A binder at this site on the DUF4258 domain-containing protein from Pseudonocardiaceae faces mixed chemistry: strands that interleave nonpolar and polar side chains, helical arginines, and a tail of aspartates. The binder here is a nanobody, and both chains are numbered sequentially rather than by an antibody scheme. All structures and binding outcomes are predictions, with no experimental measurements behind them.

Target sequence: MQVIYSGHAKRRMRQRGITDSDVRACLGNPQLRIVSGESTVYQGGVGSRTLKVMVASDRDTDAMKFVITTVWRGDDDDD

Starting nanobody: QVQLVESGGGLVQPGGSLRLSCAASGSLFGLRLIGWYRQAPGEQRESVASMSDSGRIKYADSVKGRFTISRDNAKNTVALQMNSLKPEDTAVYYCHAALIRRGDPYLYWGQGTQVTVSS

This is the structural model for those sequences.
């Protein structure tokens, strides 16, 4: 599975300490998948934490994911 | 901060009906999706019905033709009319809202309301 990151996603990953491995762990075994129009949000466990990965819905296939952004659950004031 | 509060759950006989309601408080700025999920004991939480910010509606195959989602934007409420209920519909039903703000996803859940379909 190919994972492609937007420029925004790359900046957020650096800022938030999120690695490609963390994103792939979430996408490979999600706890929740929520399709919301143009974007799809995957939520899944990564070690002892939970990660949210937002993917462009029109570039979300078994072979490829285009990541718009990603954030640890709890780092965005809604936990 | 968004709070979601469900109501309308209960015990009904097979073939009966229930209407669930969800009141949302707080700002829904950035709302992308609002709807209903359910979870039976020992199972994963599954989508039942959802409505996008553009008004597009989706239903799980198992409830199509029996359940109807509706929204009253003036009252910030979303409802689920459940008809022809079956024992398989027994679950805790959760109101859910997904928002995007400043490029990040925000996922809100209600506390859940029990629906039990039994003779």
């Amino acid at each position: 599975m190919q994972v492609i990151y937007s420029g925004h996603a790359k900046r957020r990953m650096r800022q938030r300490g999120i690695t490609d491995s963390d994103v792939r762990a979430c996408l490979g075994n999600p706890q929740l998948r929520i399709v919301s129009g143009e974007s799809t949000v995957y939520q899944g466990g990564v070690g002892s934490r939970t990660l949210k990965v937002m993917v462009a819905s029109d570039r979300d296939t078994d072979a490829m994911k285009f990541v718009i952004t990603t954030v640890w659950r709890g780092d965005d004031d809604d936990d | 901060q968004v709070q979601l509060v469900e109501s309308g759950g209960g015990l009904v006989q097979p073939g009966g009906s229930l209407r669930l309601s969800c009141a949302a408080s707080g700002s829904l700025f950035g709302l992308r999706l609002i709807g209903w999920y359910r979870q039976a004991p020992g199972e994963q939480r599954e989508s039942v019905a959802s409505m996008s910010d553009s008004g597009r509606i989706k239903y799980a195959d198992s409830v199509k033709g029996r359940f109807t989602i509706s929204r009253d934007n003036a009252k910030n409420t979303v409802a689920l009319q459940m008809n022809s209920l079956k024992p398989e519909d027994t679950a805790v039903y959760y109101c859910h809202a997904a928002l995007i703000r400043r490029g990040d996803p925000y996922l809100y859940w209600g506390q859940g309301t029990q629906v039990t379909v039994s003779s």

Initially, binder L33, H96 and L107 gather around target I34, while binder P105 rests on target V41, K52, M54 and V71. Binder D104 forms a salt bridge with target R16, and binder Y106 and Y108 lie against the acidic tail. Each trial makes substitutions in the parent, the best nanobody up to that point.

Following R32K in CDR1, the target is predicted to be bound about as well as by the parent. Arginine uses its backbone to hydrogen-bond to target S36, whereas lysine simply lies against that serine. The positive charge is conserved, and the substitution is not kept.

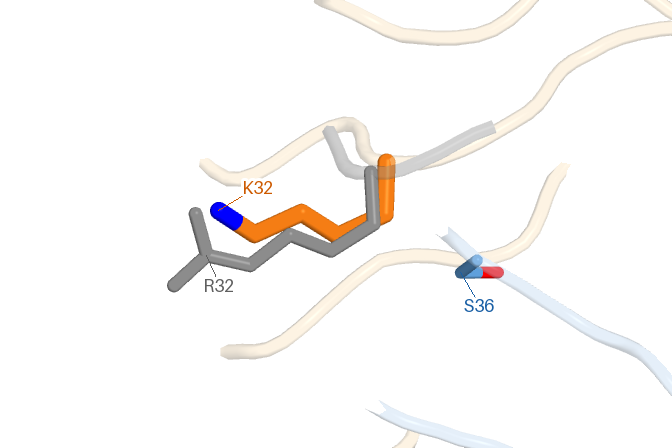
R32K beside target S36, with the old side chain gray, the new one orange and the target blue. Throughout, dashed lines are the polar contacts of just the one model drawn; a bond that most other predictions lack is treated as absent in the text.

The computed effect of H96D with Y108R, both in CDR3, is strongly detrimental. In the parent, histidine contacts target I34 and tyrosine contacts target D78, but the variant cannot be placed reliably. A carboxylate beside isoleucine could be costly, although the two substitutions cannot be judged separately.

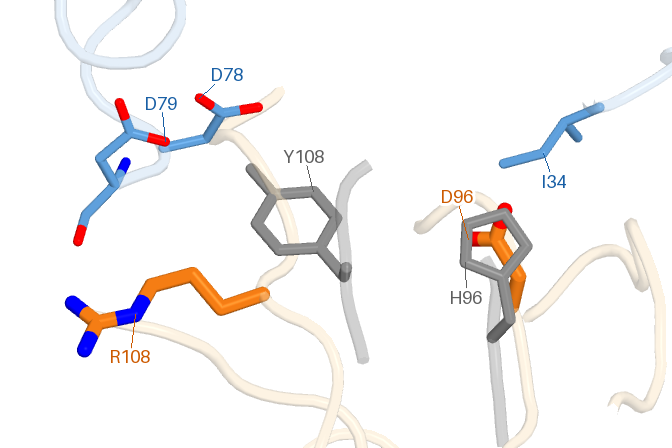
H96D and Y108R overlaid on the parent's pose, with target I34, D78 and D79.

The model suggests that Y106F in CDR3 leaves affinity about where it was. Either ring lies against target D76 and D78, so the hydroxyl appears dispensable. The parent retains tyrosine.

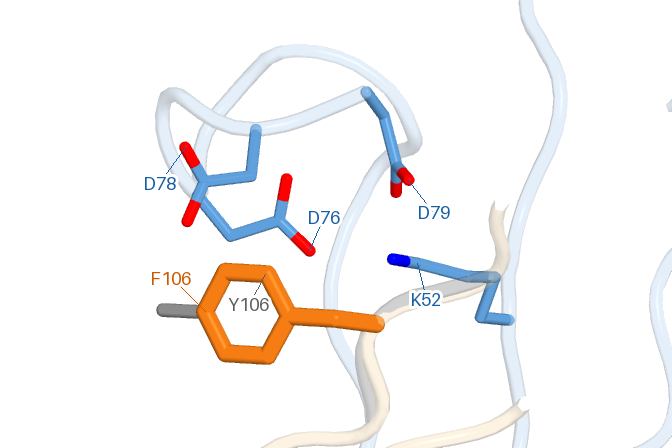
Y106F with target K52, D76, D78 and D79.

D53S in CDR2 and A98L in CDR3, when placed in the parent, shift predicted binding favorably, and both are carried forward. Binder position 53 has no lasting contact before or after. At 98, alanine only grazes target I34, while leucine reaches target V41. Added nonpolar contact is a plausible explanation, but removing the aspartate's charge may also contribute.

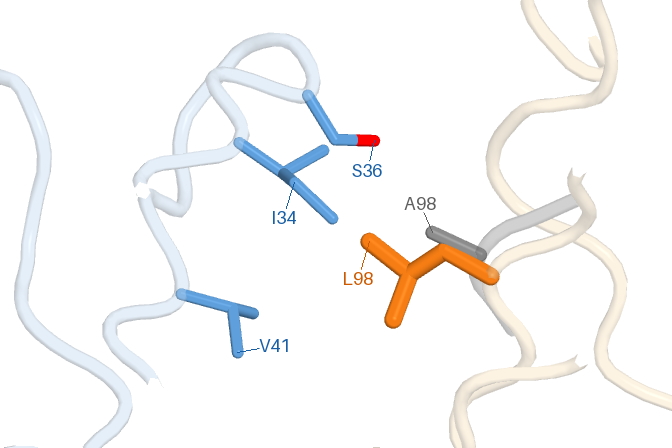
A98L with target I34, S36 and V41.

Between the parent and its CDR3 variant Y108K, the better predicted binder is the variant, which becomes the parent. Lysine preserves the contact with target D78 and adds a hydrogen bond to the backbone of target D76, while binder L107 gains contact with target I34. A flexible, positive side chain probably suits the acidic tail.

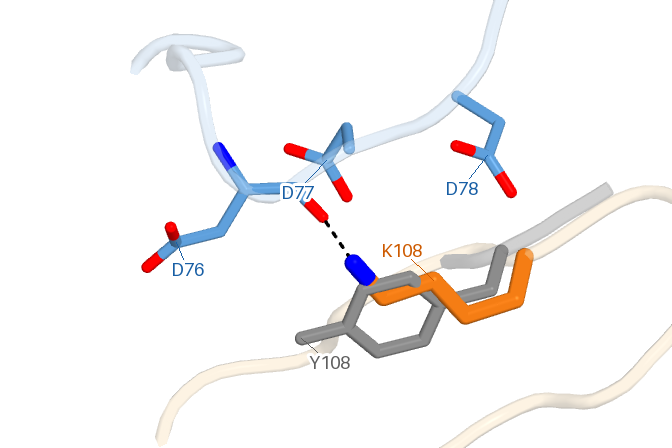
Y108K with target D76, D77 and D78.

Introducing R102G in CDR3 is expected to leave binding essentially intact. Arginine and glycine alike only brush target R12, suggesting that this side chain contributes little. The parent is unchanged.

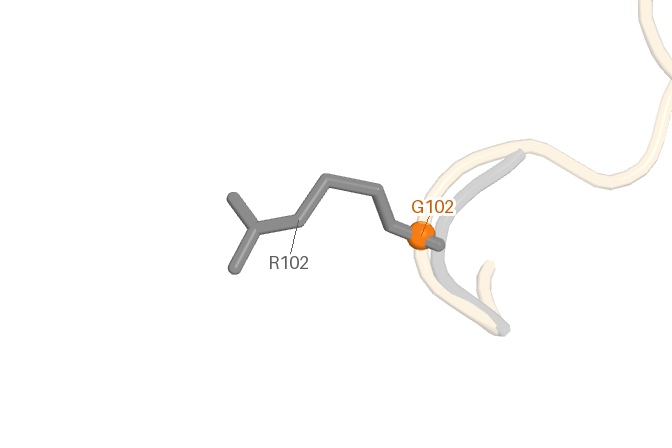
R102G, with no target residue near enough to be drawn.

Following L33E in CDR1 and the reversion K108Y, the target is predicted to be bound worse than by the parent. Glutamate hydrogen-bonds to target S36 but gives up leucine's contact with target I34. Tyrosine loses the bond to the backbone of target D76. Because the reversion undoes an earlier gain, the decline need not come from glutamate.

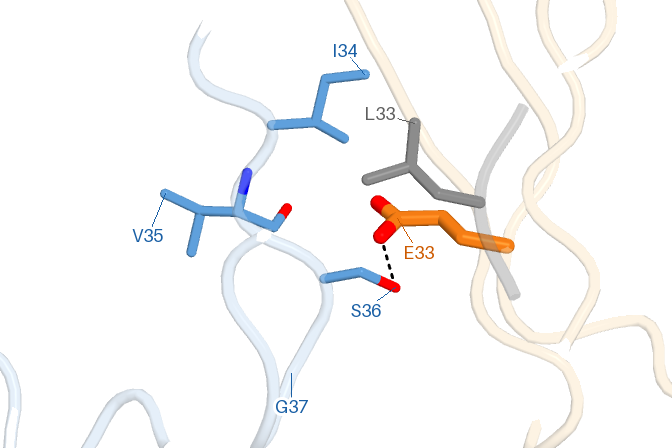
L33E with target I34, V35, S36 and G37.

The modelled effect of H96R with D104S in CDR3 is severely detrimental. The parent's histidine touches target I34, and its aspartate pairs with target R16 and contacts target V71. Serine cannot form that salt bridge, and arginine may fit poorly beside isoleucine, but with no dependable structure for the variant these remain conjectures.

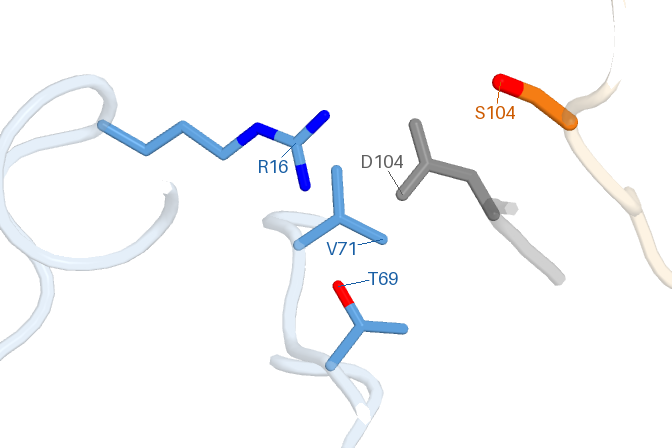
D104S overlaid on the parent's pose, with target R16, T69 and V71.

The model suggests that L33A with K108Y leaves affinity lower than before. Alanine still touches target S36 but falls short of target I34. Tyrosine lacks lysine's bond to target D76 and only skims target D78, so either substitution could contribute.

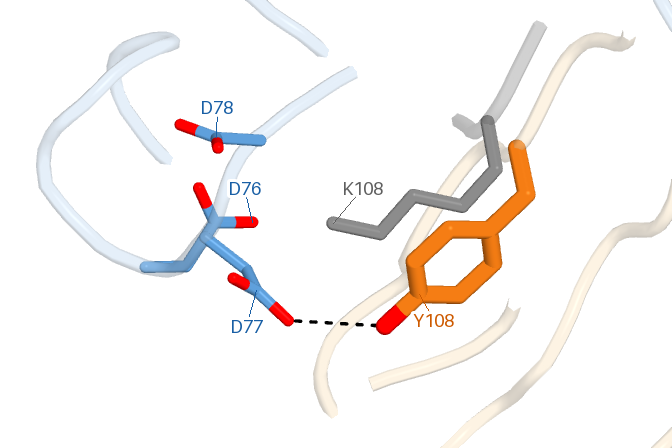
K108Y with target D76, D77 and D78.

P105M and L107E, when placed in the parent's CDR3, shift predicted binding very unfavorably. Methionine spreads onto target V53, M54 and T69 but loses proline's backbone hydrogen bond to target K52. Glutamate bonds to target Q43 and forms a salt bridge with target K52, yet it sits near the like charge of target D76. Leucine's contact with target I34 and its backbone bonds to target D77 and D78 disappear. New bonds from binder G103 and D104 to target H8, and from D104 to target R12, suggest a shifted loop whose added contacts do not repay the losses.

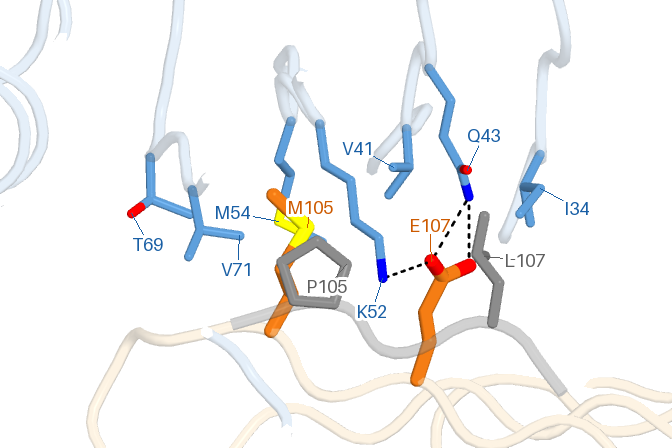
P105M and L107E with target I34, V41, Q43, K52, M54, T69 and V71.

Between the parent and the variant carrying L33Y and Y106S, the better predicted binder is the parent, by a wide margin. Tyrosine at 33 leaves target I34 for G37 and the backbone of E38, while serine at 106 loses the ring's contact with target D76. Binder P105 also parts from target K52, and binder L107 trades target I34 for V41. The disturbance appears widespread and cannot be assigned to either substitution.

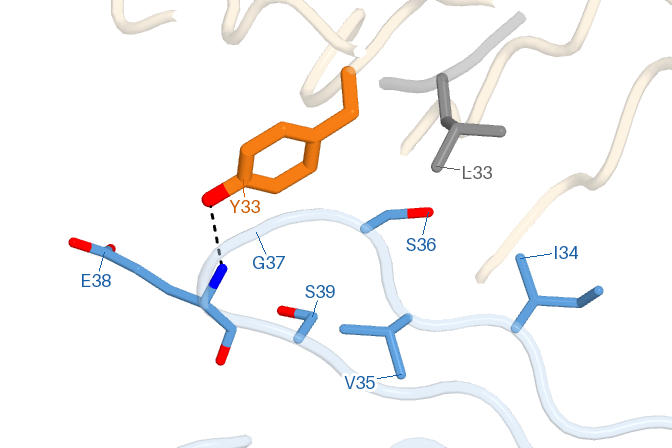
L33Y with target residues I34 through S39.

Introducing L98N in CDR3 is expected to lower binding sharply. Asparagine hydrogen-bonds to target S36 in place of leucine's contact with target V41, and binder L107 leaves target Q43 while gaining V41. This lone substitution supports the inference that position 98 needs a nonpolar side chain, since an amide must shed bound water to enter the interface.

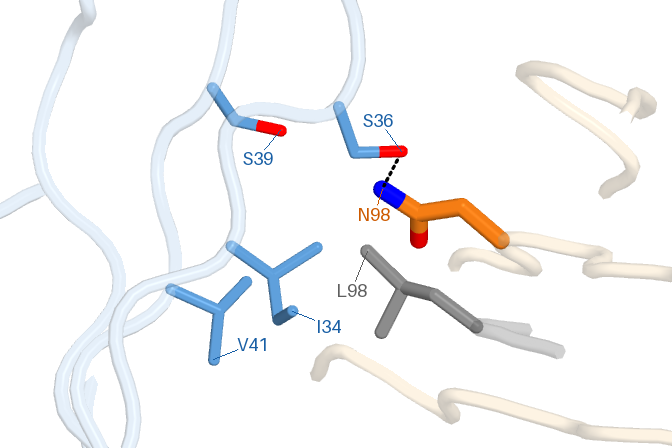
L98N with target I34, S36, S39 and V41.

Following L33N and K108F, binding is predicted to be weaker than the parent's. Asparagine keeps contact with target S36 but not I34, and binder L107 loses target Q43. Phenylalanine hardly reaches target D78 and has no side-chain donor for target D76, consistent with the tail preferring lysine to a ring here.

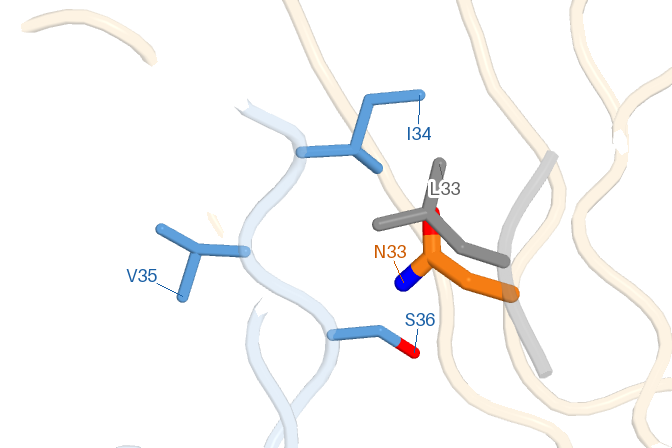
L33N with target I34, V35 and S36.

The computed effect of L33Q in CDR1 with K58R in CDR2 is favorable, and both enter the parent. Glutamine stays against target S36 and exchanges contact with target I34 for a hydrogen bond to the backbone of target V35. Either residue at 58 only grazes that valine. Glutamine may offer a donor that glutamate lacks and a reach that asparagine lacks, though its contribution is not isolated.

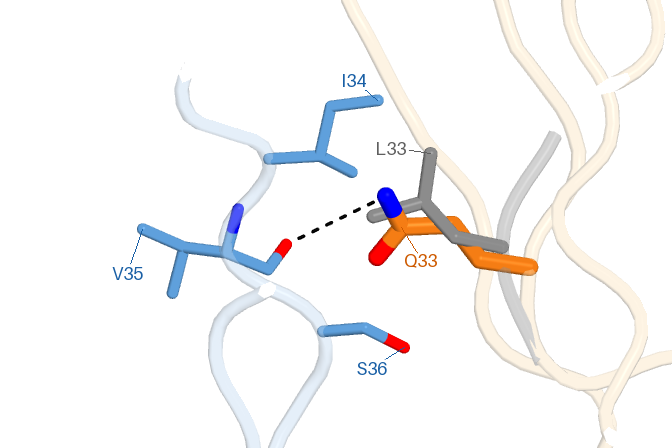
L33Q with target I34, V35 and S36.

The model suggests that R56Q in CDR2 with D104F in CDR3 leaves affinity far lower than before. Position 56 loses only a marginal contact with target G37. Phenylalanine lies against target R12, R16 and V71 but cannot preserve the salt bridge, and hydrogen bonds from binder R32 to target S39 and binder L107 to target D77 vanish. Loss of the charge pair is a likely but unproven cause.

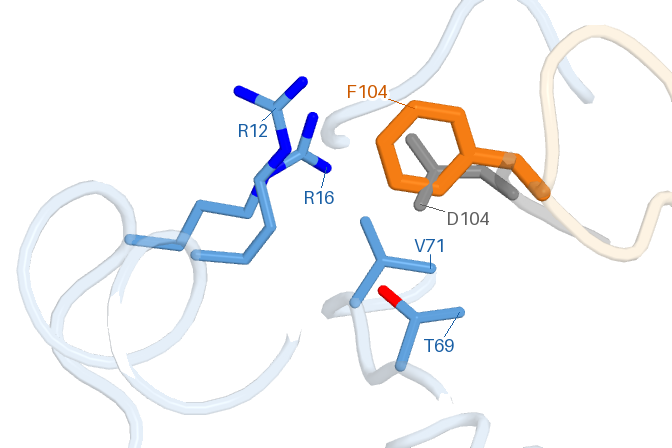
D104F with target R12, R16, T69 and V71.

The reversions R58K and K108Y, when placed in the parent, shift predicted binding unfavorably. Neither new residue holds a steady contact, so the faint touch on target V35 and the bond to target D76 are lost. Binder L107 and W109 also lose their backbone bonds to the tail, suggesting that lysine at 108 helps hold that segment in place.

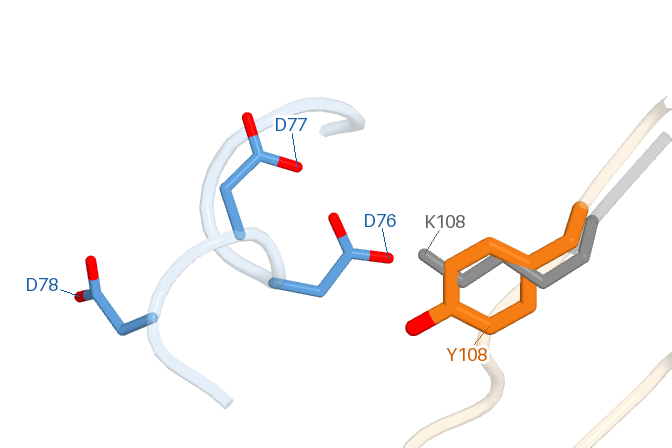
K108Y with target D76, D77 and D78.

The best design carries L33Q, D53S, K58R, A98L and Y108K. It is predicted to bind far better than the starting nanobody, and its interface is modelled with confidence.

Final nanobody: QVQLVESGGGLVQPGGSLRLSCAASGSLFGLRQIGWYRQAPGEQRESVASMSSSGRIRYADSVKGRFTISRDNAKNTVALQMNSLKPEDTAVYYCHALLIRRGDPYLKWGQGTQVTVSS

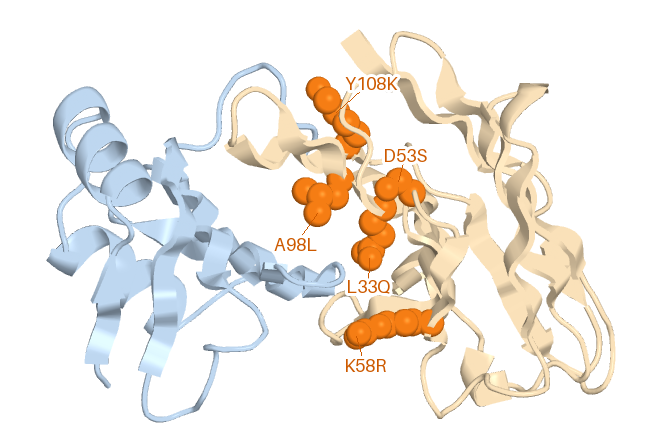
The whole final complex, with the target pale blue, the binder pale orange and side chains that differ from the start as orange spheres.

The predictions favor a binder that covers the target's strands with largely nonpolar side chains: L98 and P105 on target V41, L107 alongside H96 on target I34, and framework W109 on target L32. Around this center they favor complementary charges, with an acid at binder 104 facing target R16 and lysine at binder 108 beside the acidic tail. Glutamine at binder 33, accompanied by R58, supplies a bond to the target backbone. Binder 106 accepts tyrosine or phenylalanine, and R32K and R102G are tolerated.

Single substitutions argue most directly against asparagine at 98 and tyrosine at 108. With less certainty, because the changes come in pairs, the predictions also disfavor charged replacements at 96 or 107, a bulky ring at 33, and loss of the acid at 104, the proline at 105 or the ring at 106.